Scientist: A loop methionine on this target meets the binder backbone to backbone. The target is a lipocalin-like domain-containing protein from Brachyspira, and the binder is a nanobody, numbered sequentially rather than by an antibody scheme.

The target sequence is: MKKIITTILALTLLSAFSMSCSKGFNFYDLGGTWVGNGGSFSIDTSAKTINKDNKIYTISGDLPETKAQMLTITFQNVDMGTTLVFTSKTEANGTGDFNGSWTKQ

The starting nanobody is: DVQLVESGGGLVQAGGSLRLSCAASGFTVSDDIMYWGRQAPGKGREWVSGIDPVDGYTYYADSVKGRFTISRDNAKNTLYLQMNNLKPEDTALYYCARLDITHSFKLYWGQGTQVTVSS

Predicted starting complex, target first:
Amino acid sequence: MKKIITTILALTLLSAFSMSCSKGFNFYDLGGTWVGNGGSFSIDTSAKTINKDNKIYTISGDLPETKAQMLTITFQNVDMGTTLVFTSKTEANGTGDFNGSWTKQ
Amino acid sequence: DVQLVESGGGLVQAGGSLRLSCAASGFTVSDDIMYWGRQAPGKGREWVSGIDPVDGYTYYADSVKGRFTISRDNAKNTLYLQMNNLKPEDTALYYCARLDITHSFKLYWGQGTQVTVSS
Repeated sequence: MKKIITTILALTLLSAFSMSCSKGFNFYDLGGTWVGNGGSFSIDTSAKTINKDNKIYTISGDLPETKAQMLTITFQNVDMGTTLVFTSKTEANGTGDFNGSWTKQ
Repeated sequence: DVQLVESGGGLVQAGGSLRLSCAASGFTVSDDIMYWGRQAPGKGREWVSGIDPVDGYTYYADSVKGRFTISRDNAKNTLYLQMNNLKPEDTALYYCARLDITHSFKLYWGQGTQVTVSS
């Protein structure tokens, strides 16, 4: 009985968590240094820039202030094939110049 | 196997509207990040709008915010871009794009559909 209830609650919580999305992150949670197999980059949340390999990437488009489960970042004056997708405060994946997986330090 | 086929482009006067469609096959549009991008003559490809799979959150470039609306119809496996109050600077080849976040993390593009806005 307790084990079955715990399993049902876990499944229900996962479903409600996925549907509710009342918690999460926004851009201002992501500041600092990120590392991966492709090296490292840093996010300056005040300047709305990312520094990688001594190149400054200026973020394009909206930066939602509301918290979300995912944040997609694209850049000014860079081909649209270069993106960063943040799936938590500590995990991201990129394409183009940011190819690979990244973890916040 | 993966295909993205854009349609709905054309010639329209400034202030007019168009609705672009992107019919997708080989994947489910609601499982991945979907984008619209565009390339004007002599310019690079710029990002226009995106929609996330997890929250369905929509994103817009500053230049189109308030005028363009991205949406999807999961039953038809189709992505849309409603473009209102069109301006000559919106003239471009518009691309549908898919970012596969479940497996390869590869970006796929369609062939594009031309939008021409006359003044």

Colleague: That is target M80, which hydrogen-bonds to binder R45. All the structures and outcomes here come from computation, and none from experiment.

Scientist: Binder Y57, in CDR2, rests against target P64. Should Y57D go into the affinity-maturation round?

Colleague: No; it is predicted to undermine binding severely. The mutant has no reliable docking position. Presumably a short, charged aspartate cannot replace an aromatic ring against proline.

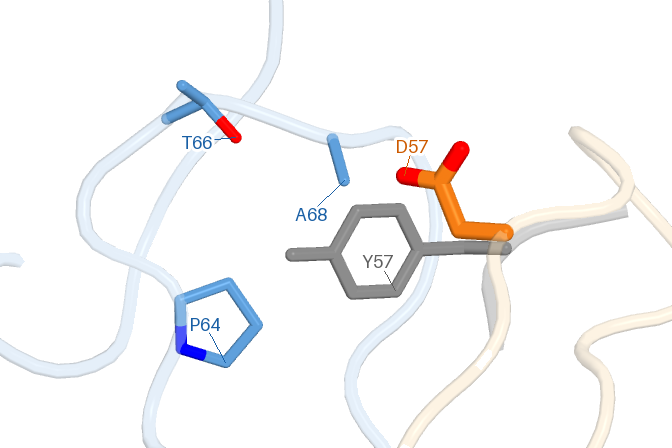
Y57D overlaid on the earlier pose near target P64, T66 and A68, with the old side chain gray, the new one orange and target residues blue. Dashes in these pictures mark polar contacts in a single prediction; a bond that most other predictions lack is treated as absent in the text.

Scientist: Binder D52, also in CDR2, touches target M70 and hydrogen-bonds to T72. Does the D52Q mutant bind more tightly than the starting design?

Colleague: Yes, it is predicted to, so D52Q is carried forward. Glutamine keeps both contacts and adds hydrogen bonds to the backbone of target M70 and T72. It is longer than aspartate and can donate hydrogen bonds, which probably explains the gain.

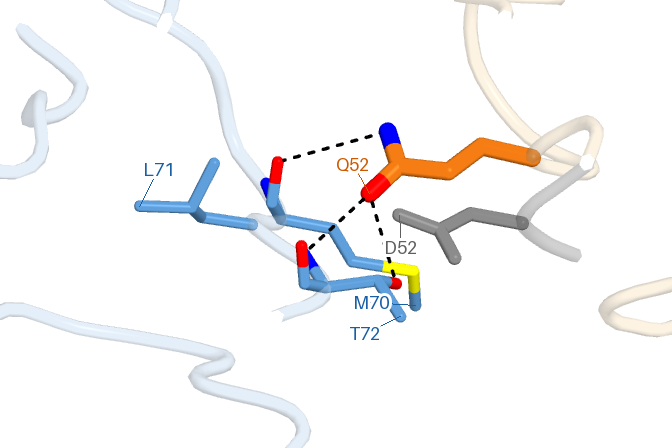
D52Q beside target M70, L71 and T72.

Scientist: In CDR3, binder F105 lies against target N93. Does F105H reduce affinity?

Colleague: Yes, predicted affinity drops sharply. No dependable complex emerges, so there are no contacts to show why the smaller, more polar ring fares badly in this design.

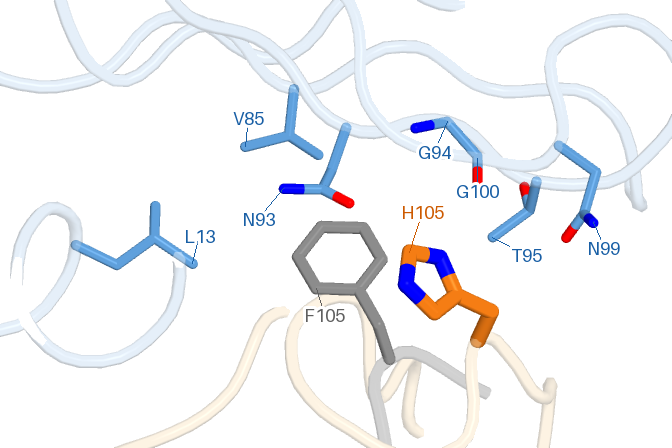
F105H overlaid on the earlier pose, with target residues including V85, N93, G94 and T95.

Scientist: Binder D55, in CDR2, only grazes target A68. Does D55Y enhance binding?

Colleague: No, it greatly reduces predicted binding, and the nanobody's placement becomes uncertain. So faint a contact does not explain that; perhaps the loop cannot accommodate a bulky ring there.

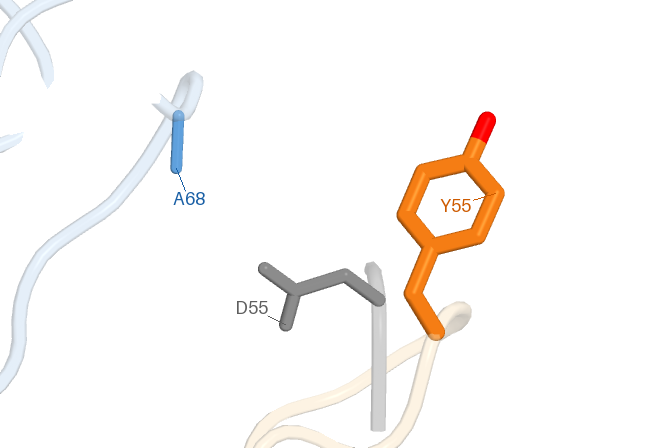
D55Y overlaid on the earlier pose beside target A68.

Scientist: Binder Q52 hydrogen-bonds to target M70 and T72. Does Q52F improve complementarity at the interface?

Colleague: No, modelled binding worsens greatly, with no convincing bound arrangement. The phenylalanine side chain is bulky and cannot make those hydrogen bonds, and either could account for the loss.

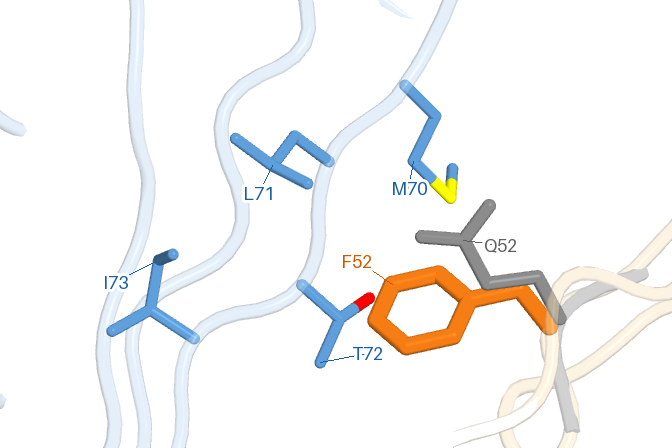
Q52F overlaid on the earlier pose near target M70, L71, T72 and I73.

Scientist: Binder Y59, in CDR2, now just brushes target T72. What is the verdict on Y59S: tighter, looser or the same?

Colleague: Tighter, by prediction, and Y59S joins D52Q. Serine makes no lasting target contact in this model, so the benefit may come from removing bulk that contributes little.

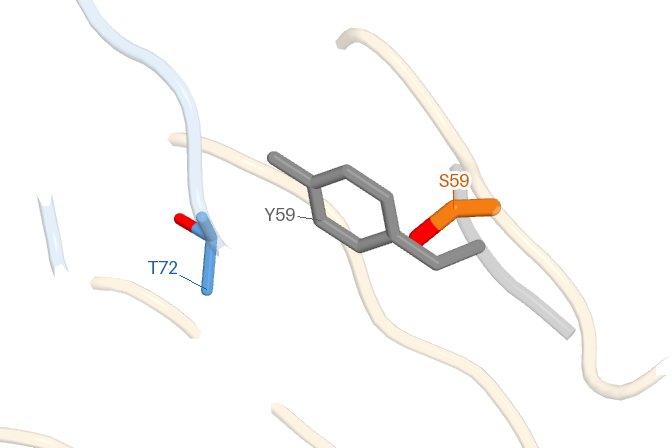
Y59S beside target T72.

Scientist: Binder F105 now sits against target V85, N93, G94 and T95. Should F105T go into affinity maturation?

Colleague: No; in this design it is expected to weaken binding drastically. The mutant cannot be placed with confidence. The interface at this stage may depend on the broad surface that the phenyl ring covers.

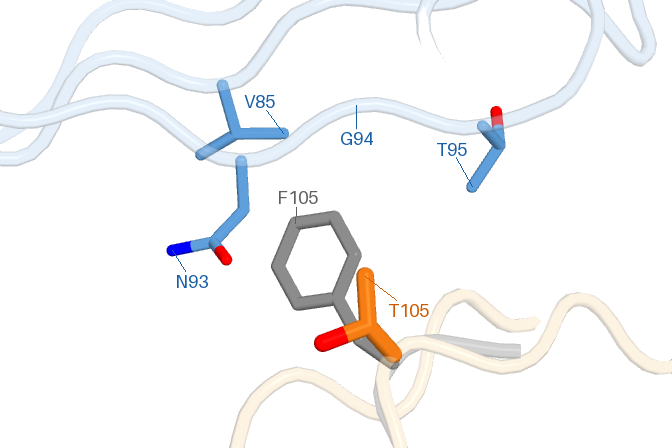
F105T overlaid on the earlier pose near target V85, N93, G94 and T95.

Scientist: Binder Q52 still reaches the backbone of target M70 and T72. Does the reversion Q52D bind more tightly than the best design so far?

Colleague: No; computed binding is weaker. Aspartate still touches target M70 and hydrogen-bonds to T72, but both bonds to the backbone vanish. That supports the idea that they give glutamine its advantage.

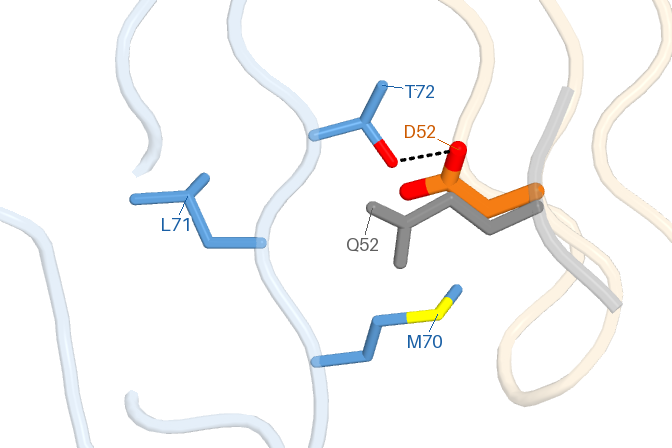
Q52D beside target M70, L71 and T72.

Scientist: Binder L107, in CDR3, covers target G81. Does L107D reduce affinity?

Colleague: Yes, the predicted reduction is large. Aspartate only skims target G81 and T95, and binder Y35 loses its packing against target T72 and T83. Glycine exposes backbone that a nonpolar side chain can cover, whereas an unpaired charge there is probably costly.

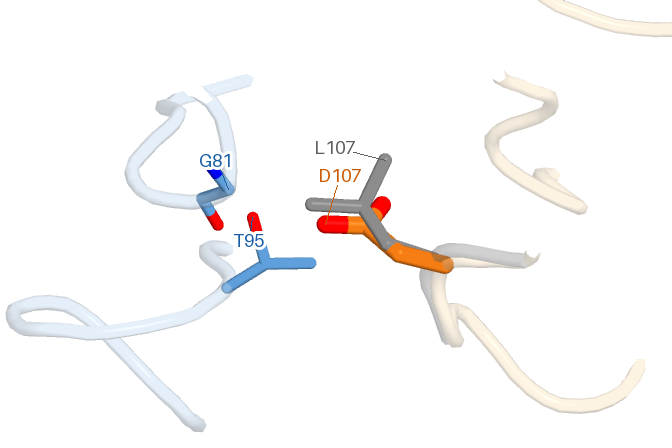
L107D near target G81 and T95, with the old binder overlaid on the new pose.

Scientist: Back at binder Q52, with its bonds to target M70 and T72, does Q52Y enhance binding?

Colleague: No, it reduces modelled binding. Tyrosine lies against target L71 and T72 and bonds to the T72 backbone, while binder S59 gains a bond to the backbone of target D62. However, binder positions 52 and 53 both lose target M70, suggesting that the loop shifts to fit the ring.

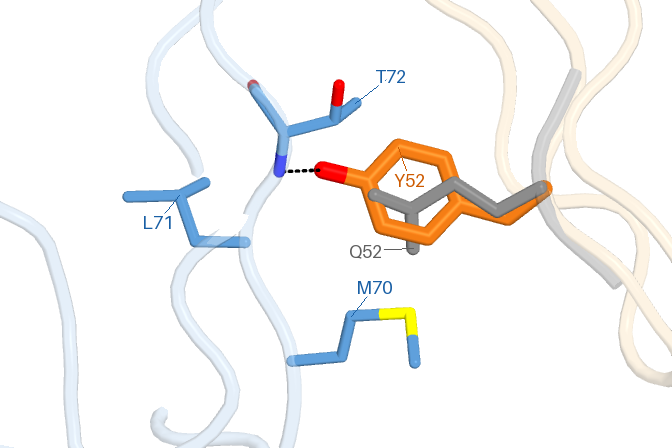
Q52Y near target M70, L71 and T72, with the old binder overlaid on the new pose.

Scientist: In CDR1, binder I33 touches target M70, T72 and V85. Does I33Y improve complementarity?

Colleague: Yes, predicted binding improves greatly, and I33Y is kept alongside D52Q and Y59S. Tyrosine lies across target T72 and T74. Binder Y35 gains a hydrogen bond to the backbone of target M80, and binder Y57 touches target L63 and bonds to its backbone.

Some contacts go: binder Y35 leaves target T72, binder W47 leaves target M80, and binder Q52 loses one bond to T72. The ring seems to reseat the nanobody, so the gain probably extends beyond its own contacts.

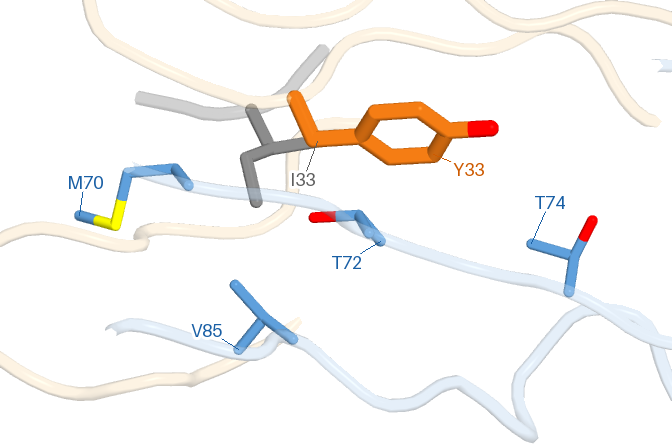
I33Y among target M70, T72, T74 and V85.

Scientist: In that design, binder F105 meets target V85, T87 and N93. Is F105N tighter, looser or the same?

Colleague: Looser, as modelled. Asparagine retains only target N93, and binder R45 loses its packing against target D79. A polar amide may be a poor match for the nonpolar surface around target V85.

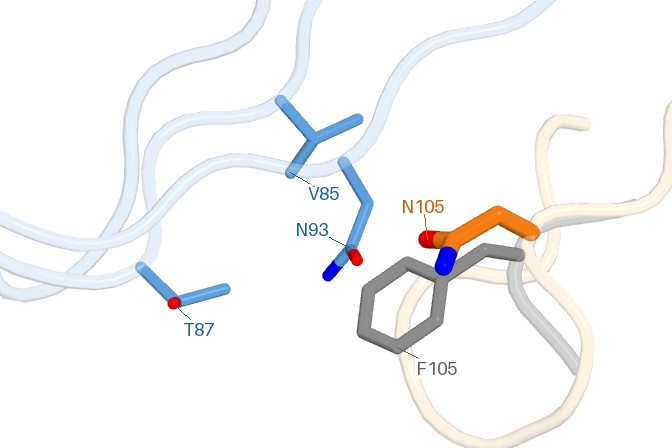
F105N beside target V85, T87 and N93.

Scientist: Starting from those same F105 contacts, with binder Y33 now present, should F105T go into affinity maturation?

Colleague: It is optional; predicted binding is about the same, and F105 stays. Threonine also touches only target N93, but binder L99 gains contact with target T72, which may compensate. The same mutation is very damaging in the prediction without I33Y, so that tyrosine appears to lessen dependence on F105.

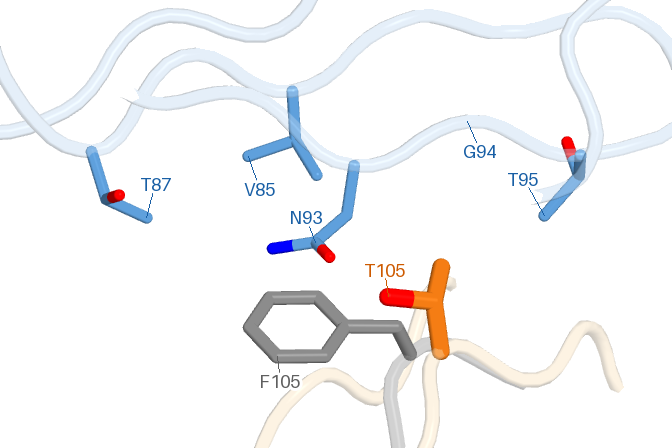
F105T near target V85, T87, N93, G94 and T95.

Scientist: Binder Y57 rests on target L63 and P64 and bonds to the L63 backbone. Does Y57F bind more tightly than the best design so far?

Colleague: No, computed binding is essentially unchanged, so Y57 remains. Phenylalanine loses the hydrogen bond but keeps the packing, and both it and binder S59 now touch target D62. Together with Y57D, this suggests that the ring matters more than the hydroxyl.

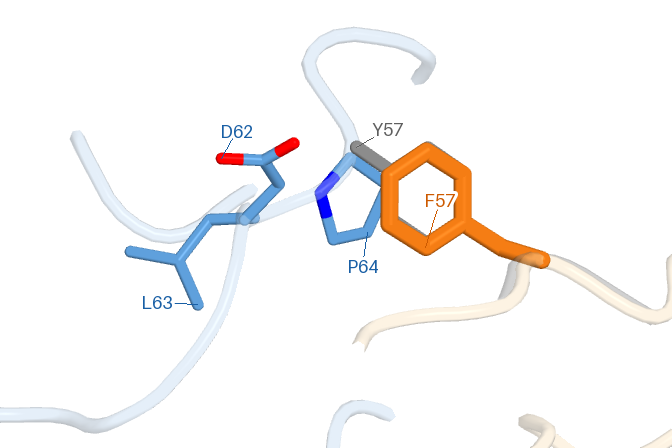
Y57F beside target D62, L63 and P64.

Scientist: Binder L99, in CDR3, leans on target V85. Does L99N reduce affinity?

Colleague: No, it leaves predicted affinity about as it is, and leucine is retained. Asparagine hydrogen-bonds to target T83 instead, apparently an even trade for the nonpolar contact.

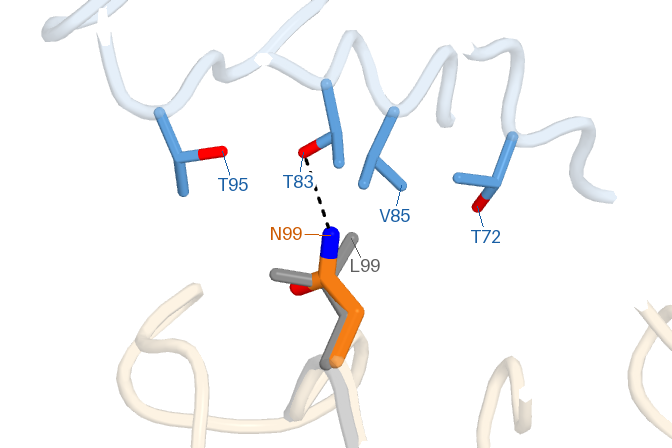
L99N among target T72, T83, V85 and T95.

Scientist: Binder Y35, in CDR1, touches target M80 and hydrogen-bonds to its backbone. Does Y35H enhance binding?

Colleague: No, it is predicted to reduce binding heavily. Histidine still touches M80 but loses the bond. Although binder W109 picks up target G81, binder Y33, S59 and Y95 lose target T74, G61 and M80, respectively. Histidine is probably too short to make a bond that steadies the wider interface.

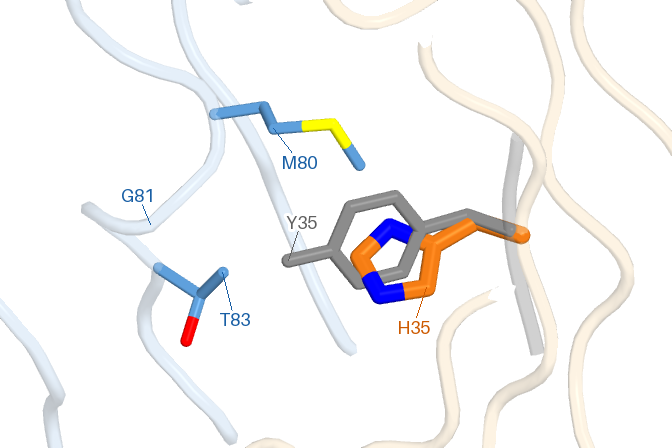
Y35H near target M80, G81 and T83.

Scientist: Binder Q52 now lies against target T72 and bonds to its backbone. Does Q52N improve complementarity?

Colleague: No, computed binding worsens. Asparagine holds no stable target contact, and binder Y57 loses its bond to target L63. The amide is the same but the side chain is one carbon shorter, which points to reach.

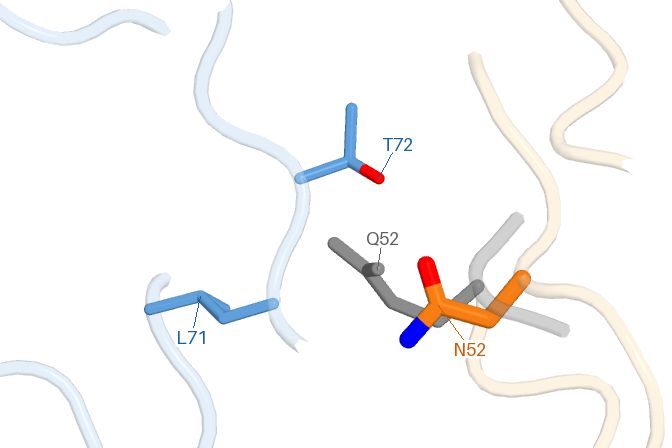
Q52N beside target L71 and T72.

Scientist: And Q52M, replacing that same glutamine at target T72: tighter, looser or the same?

Colleague: Looser, the prediction says. Methionine contacts target L71 and T72, and binder P53 regains target M70, but the bond to the backbone is missing. Length without the amide appears insufficient.

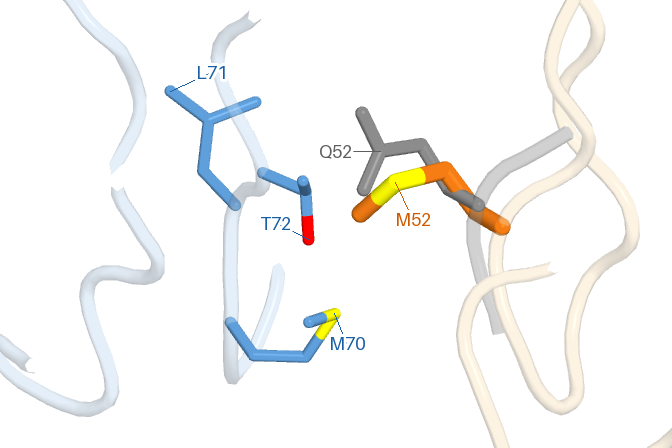
Q52M beside target M70, L71 and T72.

Scientist: Binder S59 now sits against target G61. Should S59K go into affinity maturation?

Colleague: No; it is expected to undermine binding badly. Lysine bonds to the backbone of target T72, while binder Q52 loses its own bond there. Binder Y33 also loses target T74, and binder Y57 its bond to target L63. A long side chain here seems to displace its neighbours.

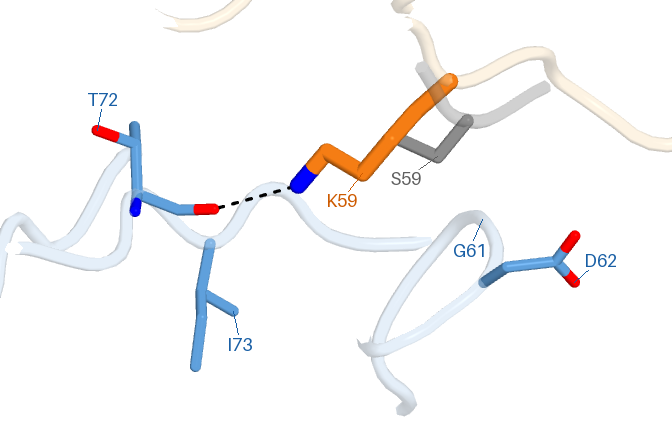
S59K near target G61, D62, T72 and I73.

Scientist: Which design is best overall?

Colleague: The one carrying I33Y, D52Q and Y59S. It is predicted to bind far better than the start, with a confidently modelled interface.

Its sequence is: DVQLVESGGGLVQAGGSLRLSCAASGFTVSDDYMYWGRQAPGKGREWVSGIQPVDGYTSYADSVKGRFTISRDNAKNTLYLQMNNLKPEDTALYYCARLDITHSFKLYWGQGTQVTVSS

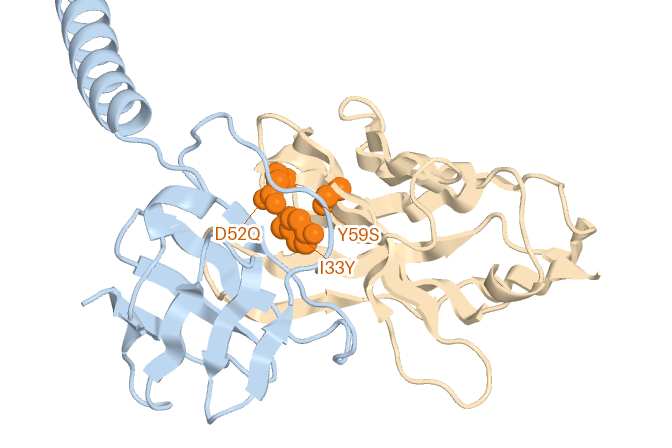
The whole final complex, with the target pale blue, the binder pale orange and the side chains that differ from the start as orange spheres.

Scientist: So what does this target want from a binder?

Colleague: The predictions favor aromatic rings against its surface and side chains long enough to hydrogen-bond to its backbone. Binder Y33 covers target T72 and T74, binder Y35 reaches the backbone of target M80, and binder Q52 reaches that of target T72. Binder position 57 suits either tyrosine or phenylalanine, position 59 a small residue such as serine, and position 107 the nonpolar leucine. Framework R45 and K65 form salt bridges with target D79 and D62, though no mutant tests them.

Binder position 99 accepts leucine or asparagine. Phenylalanine is the safer choice at 105, where threonine is tolerated only with Y33 present. On the binder, the predictions disfavor aspartate at 57 or 107, tyrosine at 55, lysine at 59, histidine at 35, histidine or asparagine at 105, and shorter, aromatic or nonpolar replacements for Q52.